User: The target is a low affinity immunoglobulin epsilon Fc receptor-like protein from Aplysia californica, and the design is a 69-residue minibinder.
Target sequence: MTHIFFLLIPGSTSSVDNCPSKLPRDKFLQYFQGICYEFAVTTYRHFYTATRECSQKGGLLALIKSEEINSFIQTELHDTYNERYDTWIGLDDANGEKKFTWADGSDVKYENWAPNEGERFHAGIDACATIDPVNGTWIDYPCKGYRFEEVKPYICQFNVIQPSTTQAPNTQAPTTEELTVRMVT
Starting binder: QELTEEEYEDDMTALINQGHEAYAQLVAAGAEDPLGEFEAALREILREYFGDDEEFYASVLRKLKKLFQ

Predicted complex (target, then binder):
């Protein structure tokens, strides 16, 4: 009875073990609410470079769609990593039209802009969002800028790999090769 | 200087990370004014690489000082 309760509940395990296997299992990889987060707090990039680096790993800049995610990210930045720099998140208004969207293309519903930040008109300049590690509020910057203050740390997020109990039989999905081996042997 | 964007970002990353380590060493050595000594050293390095761009130096110093406050 007890071993069933502890050992055999598929999909109930939550940890960085479920993160994409190519991500280093180091102190910068965290798991929260079904999503893997990589805190790039020793690397400083312009927004679009940070976006590309997350994408090359198979992820996105972080999507902060709830107060719970915002508090998690702020607390890790501030308390775990001692980060004080405004940190890139996956939110921008790509064409300067006063409409922020998340990197997955979804509209903004939860917001945490600092006073007088966000949705500002920028004379044809794209705006990109950061989170302030000190208080968790969002601050926007020009997306294009090569001044030193526009290189910032960033956070990537990644979907978990599904637990493989249902997919374990499909790790070698029936293929022509599998069928051929059965016929020959 | 004709750095690519990636070269610039890598140089700035190294500069920021070296600055964090240099400040920590000044504190550990018991410097009287570790922030002031750090700022003076960093400004000299930036002037050597980027010439007289005081607005740029101020930007770099603001980022690094934020870590110490």
């Amino acid at each position: 009875m007890t071993h069933i309760f502890f050992l055999l509940i598929p999909g109930s395990t939550s940890s960085v073990d479920n993160c994409p296997s190519k991500l280093p299992r180091d102190k910068f990889l965290q798991y929260f609410q079904g999503i893997c987060y990589e805190f790039a707090v020793t690397t400083y990039r312009h927004f679009y470079t940070a976006t590309r680096e997350c994408s090359q790993k198979g992820g996105l800049l972080a999507l902060i769609k709830s107060e719970e995610i915002n508090s998690f990210i702020q607390t890790e930045l501030h308390d775990t990593y001692n980060e004080r720099y405004d940190t890139w998140i996956g939110l921008d208004d790509a064409n300067g039209e006063k409409k922020f969207t998340w990197a997955d293309g979804s509209d903004v519903k939860y917001e945490n802009w600092a006073p007088n930040e966000g949705e500002r008109f920028h004379a044809g300049i794209d705006a990109c969002a950061t989170i302030d590690p000190v208080n968790g509020t969002w601050i926007d910057y020009p997306c294009k800028g090569y001044r030193f203050e526009e290189v910032k740390p960033y956070i990537c997020q990644f979907n978990v790999i599904q637990p493989s109990t249902t997919q374990a039989p499909n790790t070698q999905a029936p293929t022509t090769e599998e069928l051929t081996v059965r016929m020959v042997t | 200087q004709e750095l690519t964007e990636e070269e610039y970002e890598d140089d700035m990353t190294a500069l920021i990370n070296q600055g964090h380590e240099a400040y920590a060493q000044l504190v550990a050595a018991g410097a009287e004014d570790p922030l002031g000594e750090f700022e003076a050293a960093l400004r000299e390095i930036l002037r050597e690489y980027f010439g007289d761009d005081e607005e740029f130096y101020a930007s770099v110093l603001r980022k690094l000082k934020k870590l110490f406050q």
What is the site like?

Expert: It is mostly loops, with the target's aromatic Y44, H46 and Y85 among charged residues such as R45, R84 and D86, plus F148 in a helix. The binder meets it with helices 1 and 3. All structures and outcomes here are computed, not measured.

User: The first mutant changes the binder by L3K, K66R and L67Y. What happens?

Expert: L3 has no stable contact, while K66 and L67 lie against the target's R84 and Y85, and K66 pairs with its D86. Predicted affinity rises, making this the parent sequence. Y67 hydrogen-bonds to the target's Y44 and E83, which leucine cannot do, R66 keeps a bond to the R84 backbone, and K3 stays free. The tyrosine may help, but no mutation is isolated.

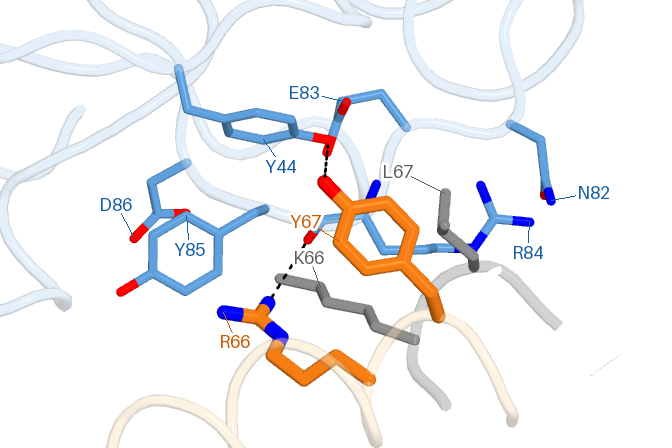
L67Y and K66R near the target's Y44, E83, R84 and Y85, with old side chains gray, new ones orange and target residues blue. Dashes in these pictures mark polar contacts in a single prediction; a bond that most other predictions lack is treated as absent in the text.

User: And E6D, N17H and F56L?

Expert: E6 has no steady partner, N17 bonds to the target's T42 backbone, and F56 rests on its F148. The modelled interface improves, and all three carry forward. D6 forms a salt bridge with the target's R52, a plausible contributor. H17 keeps the T42 bond, and L56 only grazes F148, which the binder's L15 now reaches.

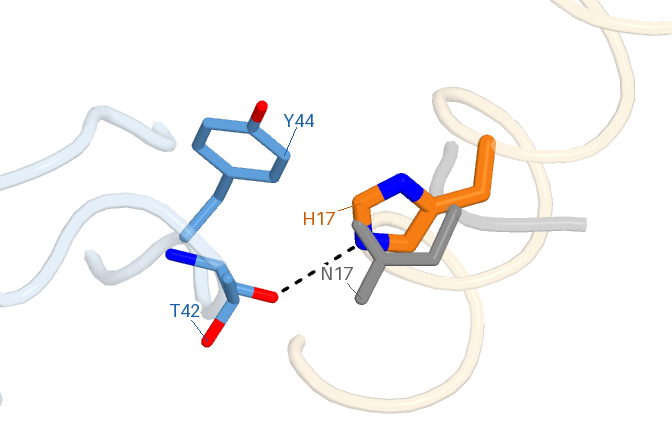
N17H beside the target's T42 and Y44.

User: What about F68N?

Expert: F68, in helix 3, makes no lasting target contact. The mutant is a poorer predicted binder and is dropped. N68 finds no partner either, but neighbouring R66 and Y67 lose hydrogen bonds to the target's R84 and N82, suggesting an indirect effect on the helix end.

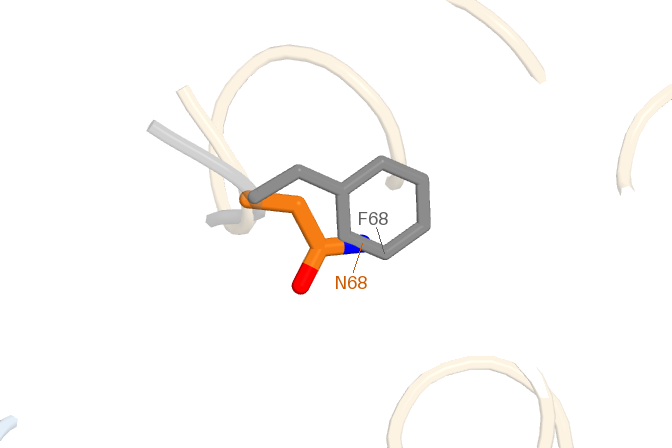
F68N, with no target residue close enough to draw.

User: How does D10P fare?

Expert: D10 forms a salt bridge with the target's R45. Predicted affinity falls sharply, with no reliable placement of the binder, so the parent stays. Proline removes the charge and lacks the backbone NH a helix needs; either could be responsible.

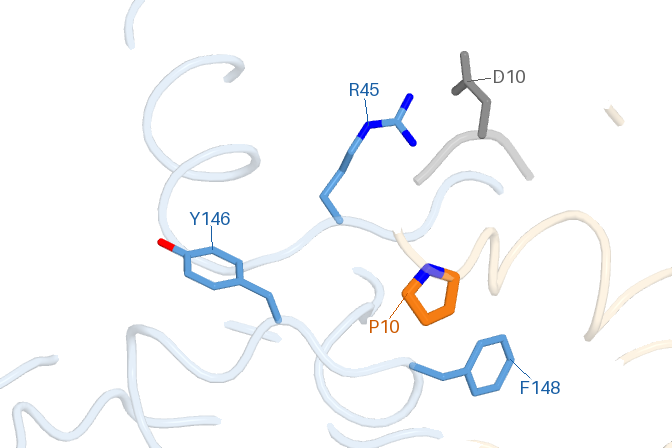
D10P overlaid on the parent's pose, near the target's R45, Y146 and F148.

User: What does R66Q do?

Expert: R66 bonds to the target's R84 backbone and pairs with its D86 and D132. Predicted affinity is essentially unchanged, and the parent is retained. Q66 simply leans on the target's Y85, so those salt bridges appear dispensable.

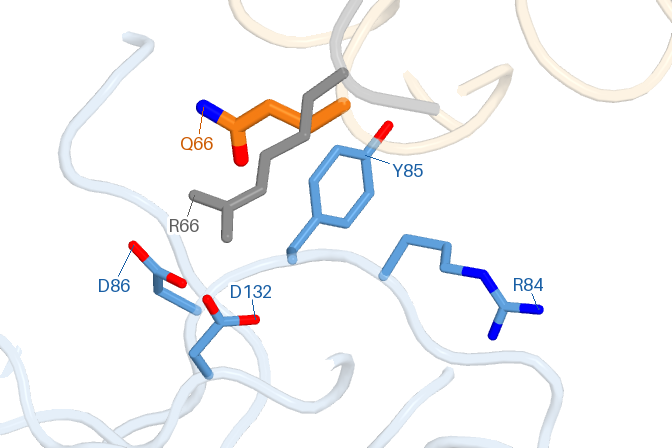
R66Q among the target's R84, Y85, D86 and D132.

User: Suppose R66Q comes with L15E and I16Q.

Expert: Besides R66's polar contacts, this alters L15, against the target's F148, and I16, against its Y44, Y85 and F148. The modelled interface deteriorates badly, leaving no trustworthy pose, and the mutant is discarded. Since R66Q alone is neutral, the likely cause is putting polar groups against aromatic rings at 15, 16 or both.

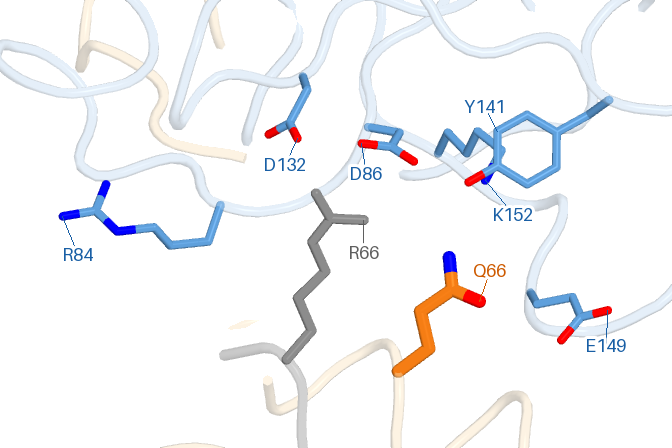
R66Q overlaid on the parent's pose, near the target's R84, D86 and D132.

User: And L46H in the binder?

Expert: L46 sits in helix 2 without a regular target contact. Predicted affinity is higher, so this becomes the parent sequence. The histidine has no steady partner either, but contacts shift: the binder's D53 pairs with the target's R147, Y8 reaches V151, and E55 meets F148 as M12, L15 and I16 leave it. The contacts do not clearly explain the gain.

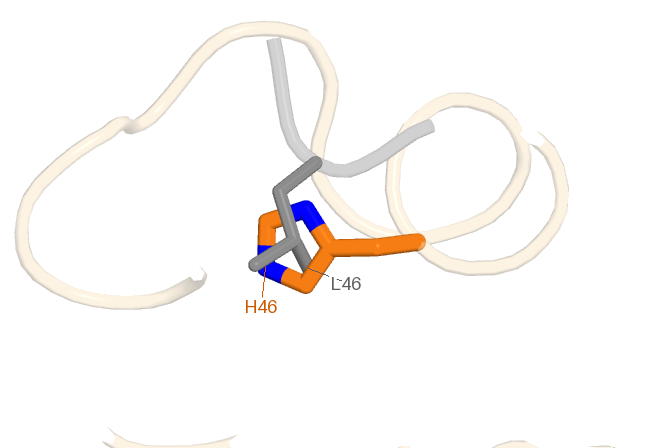
The binder's L46H, with no target residue near enough to show.

User: What about E5R, D6L and Y8E?

Expert: E5 hydrogen-bonds to the target's H46, D6 pairs with its R52, and Y8 touches its H46, E149 and V151. This is a much poorer predicted binder, with no dependable pose, and is set aside. Losing two acids on helix 1 may hurt, as may placing one near the target's E149.

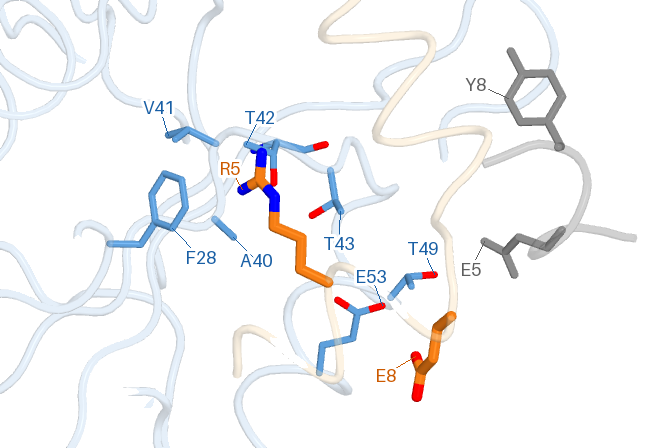
Y8E and E5R overlaid on the parent's pose, with target residues including T42, T43, T49 and E53.

User: How about D53S with R66K?

Expert: D53 forms a salt bridge with the target's R147, and R66 with its D86 and D132. Predicted affinity holds level, and the parent stands. S53 loses its partner and K66 only brushes the target's D86 and Y141, while the binder's H20 gains R84 and F50 gains F148. The bridges seem optional, or the new contacts compensate.

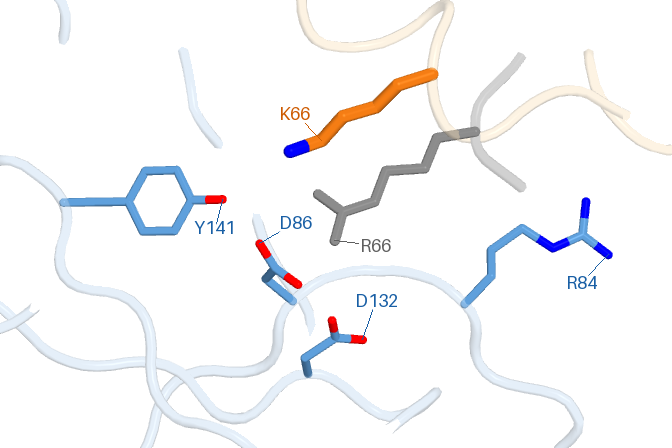
R66K near the target's R84, D86, D132 and Y141.

User: What happens with Y8R and V60L?

Expert: Y8 lies against the target's H46, E149 and V151; V60 has no consistent contact. The mutant is a better predicted binder and takes over as parent. R8 hydrogen-bonds to the target's Y146 backbone, and the longer L60 reaches its F148. The binder's M12 also meets R147 and F148, and E9 pairs with R45. Fuller nonpolar cover of F148 may help, though the two mutations cannot be separated.

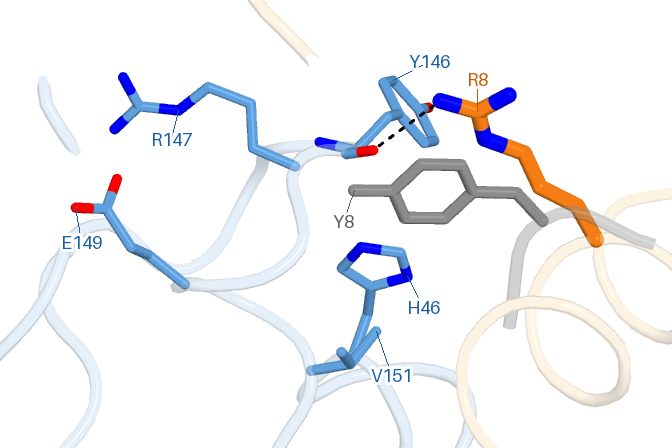
Y8R near the target's H46, Y146, R147, E149 and V151.

User: And S59L with Y67R?

Expert: S59 touches the target's R147 and bonds to its F148 backbone, while Y67 lies along its R84 and Y85. Predicted affinity is far lower, no convincing pose emerges, and neither is kept. Leucine lacks serine's hydroxyl and may crowd the site, and arginine could be repelled by R84.

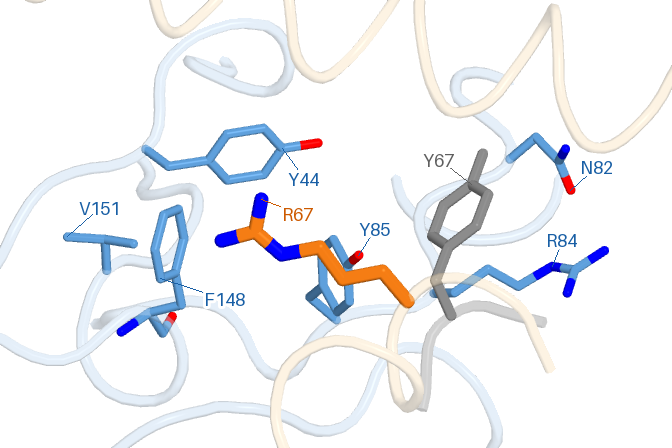
Y67R overlaid on the parent's pose, near the target's Y44, N82, R84 and Y85.

User: What do H17N, L56F and L60V do together?

Expert: They restore starting residues. H17 bonds to the target's T42 backbone and touches its Y44, L56 contacts its R147 and F148, and L60 its F148. The modelled interface deteriorates greatly, so the parent remains. N17 keeps the backbone bond but not the Y44 contact, and F56 and V60 still touch F148. Elsewhere the binder's R8 loses Y146, E9 its R45 bridge, and M12 loses R147. Apparently the fit matters beyond merely touching F148.

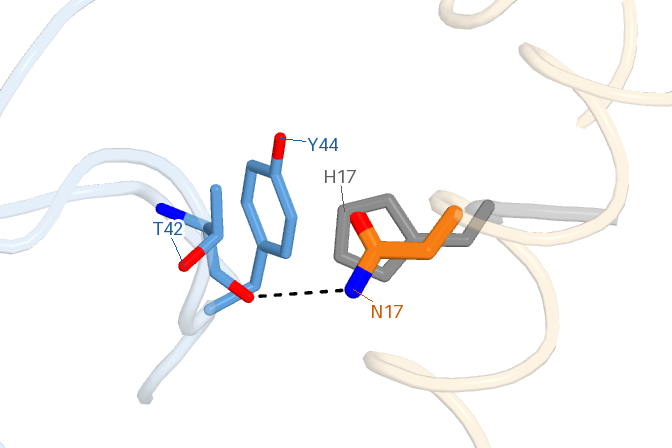
H17N beside the target's T42 and Y44.

User: What about P34V with F68N?

Expert: Neither P34, in helix 2, nor F68 holds a target contact. Predicted affinity falls steeply, the pose becomes uncertain, and the mutant is dropped. F68N alone costs less, so P34V probably contributes, perhaps by disturbing the binder's fold.

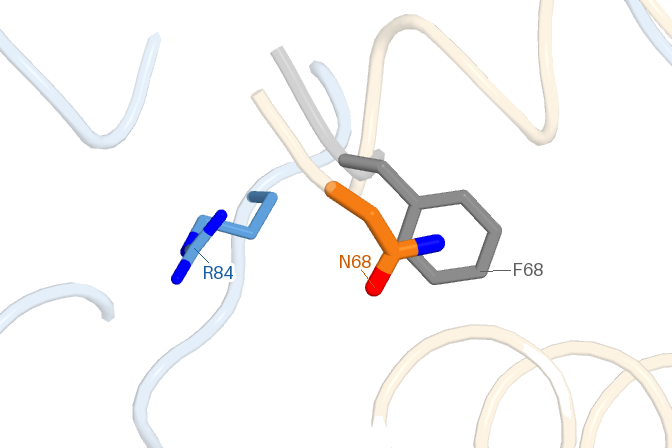
F68N overlaid on the parent's pose, near the target's R84.

User: And E48K?

Expert: E48, in helix 2, has no steady target partner. Predicted affinity stays about the same, as does the parent. K48 is also free, which may explain why reversing the charge is tolerated, although the binder's E9 loses its bridge to the target's R45.

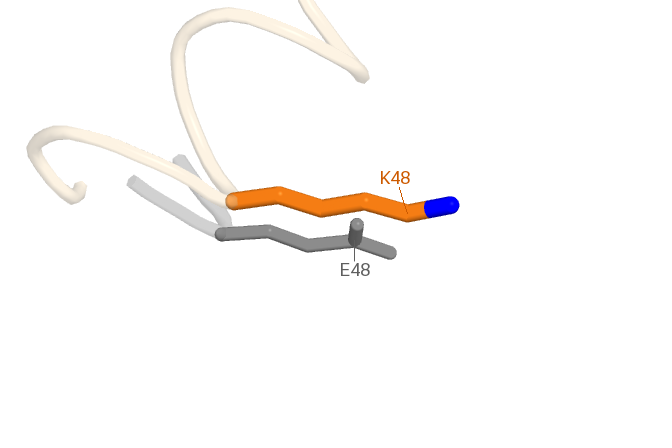
E48K, with no target residue within drawing range.

User: How do E9K, S59I and R66S fare?

Expert: E9 pairs with the target's R45 and hydrogen-bonds to its H46 and T49. S59 bonds to the target's F148 backbone, and R66 contacts its Y85 and D86. The result is a far poorer predicted binder, without a credible pose, and is rejected. Lysine facing R45 is a likely problem, as is another bulky residue at 59, while position 66 tolerates other changes.

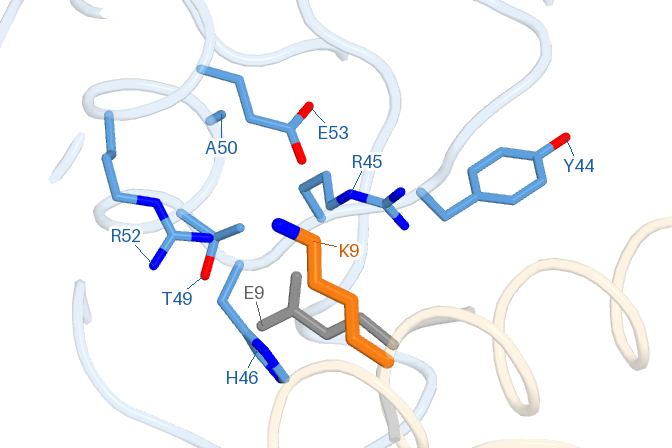
E9K overlaid on the parent's pose, near the target's R45, H46 and T49.

User: What about A31S, E32A and F68N?

Expert: A31 and E32 occupy a binder loop and, like F68, lack stable target contacts. Predicted affinity hardly moves, and the parent is kept. The replacements gain no partners, and the binder's E9 loses its bridge to the target's R45. F68N's earlier cost thus seems to depend on context; the contacts do not show why.

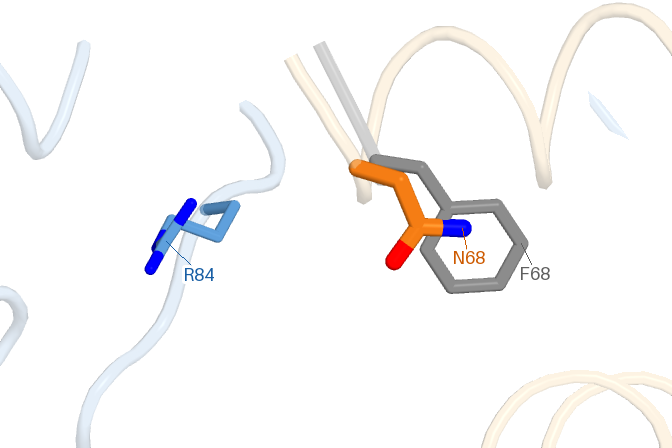
F68N near the target's R84.

User: And P34V with I45L?

Expert: Both sit in helix 2 without lasting target contacts. Predicted affinity is much lower, and neither carries forward. The new residues stay off the target, but the binder's R62 loses contact with the target's E149, and K63 its backbone bond to Y85. Both P34V mutants suffer heavily, hinting that proline helps arrange the helices, though it is never replaced alone.

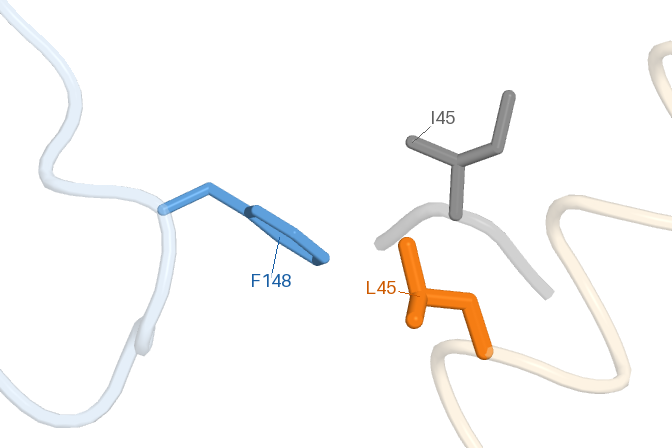
I45L near the target's F148, with the parent overlaid on the new pose.

User: Which design is best overall?

Expert: The one carrying L3K, E6D, Y8R, N17H, L46H, F56L, V60L, K66R and L67Y, a far better predicted binder than the start, with a confidently modelled interface.
Final sequence: QEKTEDEREDDMTALIHQGHEAYAQLVAAGAEDPLGEFEAALREIHREYFGDDEELYASLLRKLKRYFQ

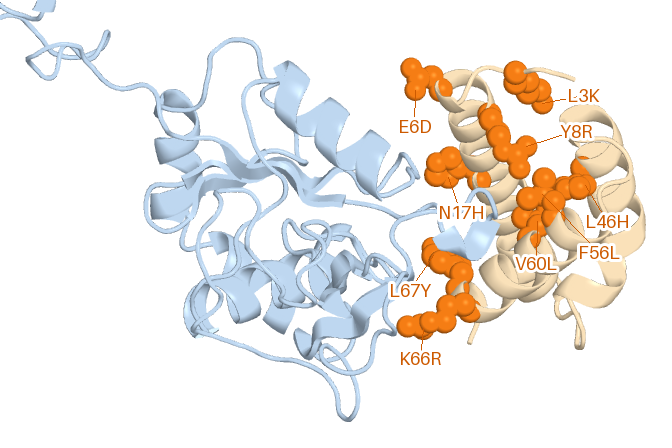
The final complex, with the target pale blue, the binder pale orange and side chains differing from the start as orange spheres.

User: What does this target want from a binder?

Expert: The predictions favor surrounding the target's F148 with the binder's nonpolar M12, L15, I16, L56 and L60, with I16 also covering Y44 and Y85. They favor acids at binder positions 6, 9 and 10, facing the target's R52 and R45, and tyrosine at 67 against its R84 and Y85. The binder's R8, T13, H17, S59 and K63 supply hydrogen bonds to the target's backbone, while positions 48 and 66 look tolerant.

They disfavor proline at binder position 10 and, judging from combined mutations, polar residues at 15 and 16, a positive charge at 9 or 67, bulk at 59, and valine in place of P34.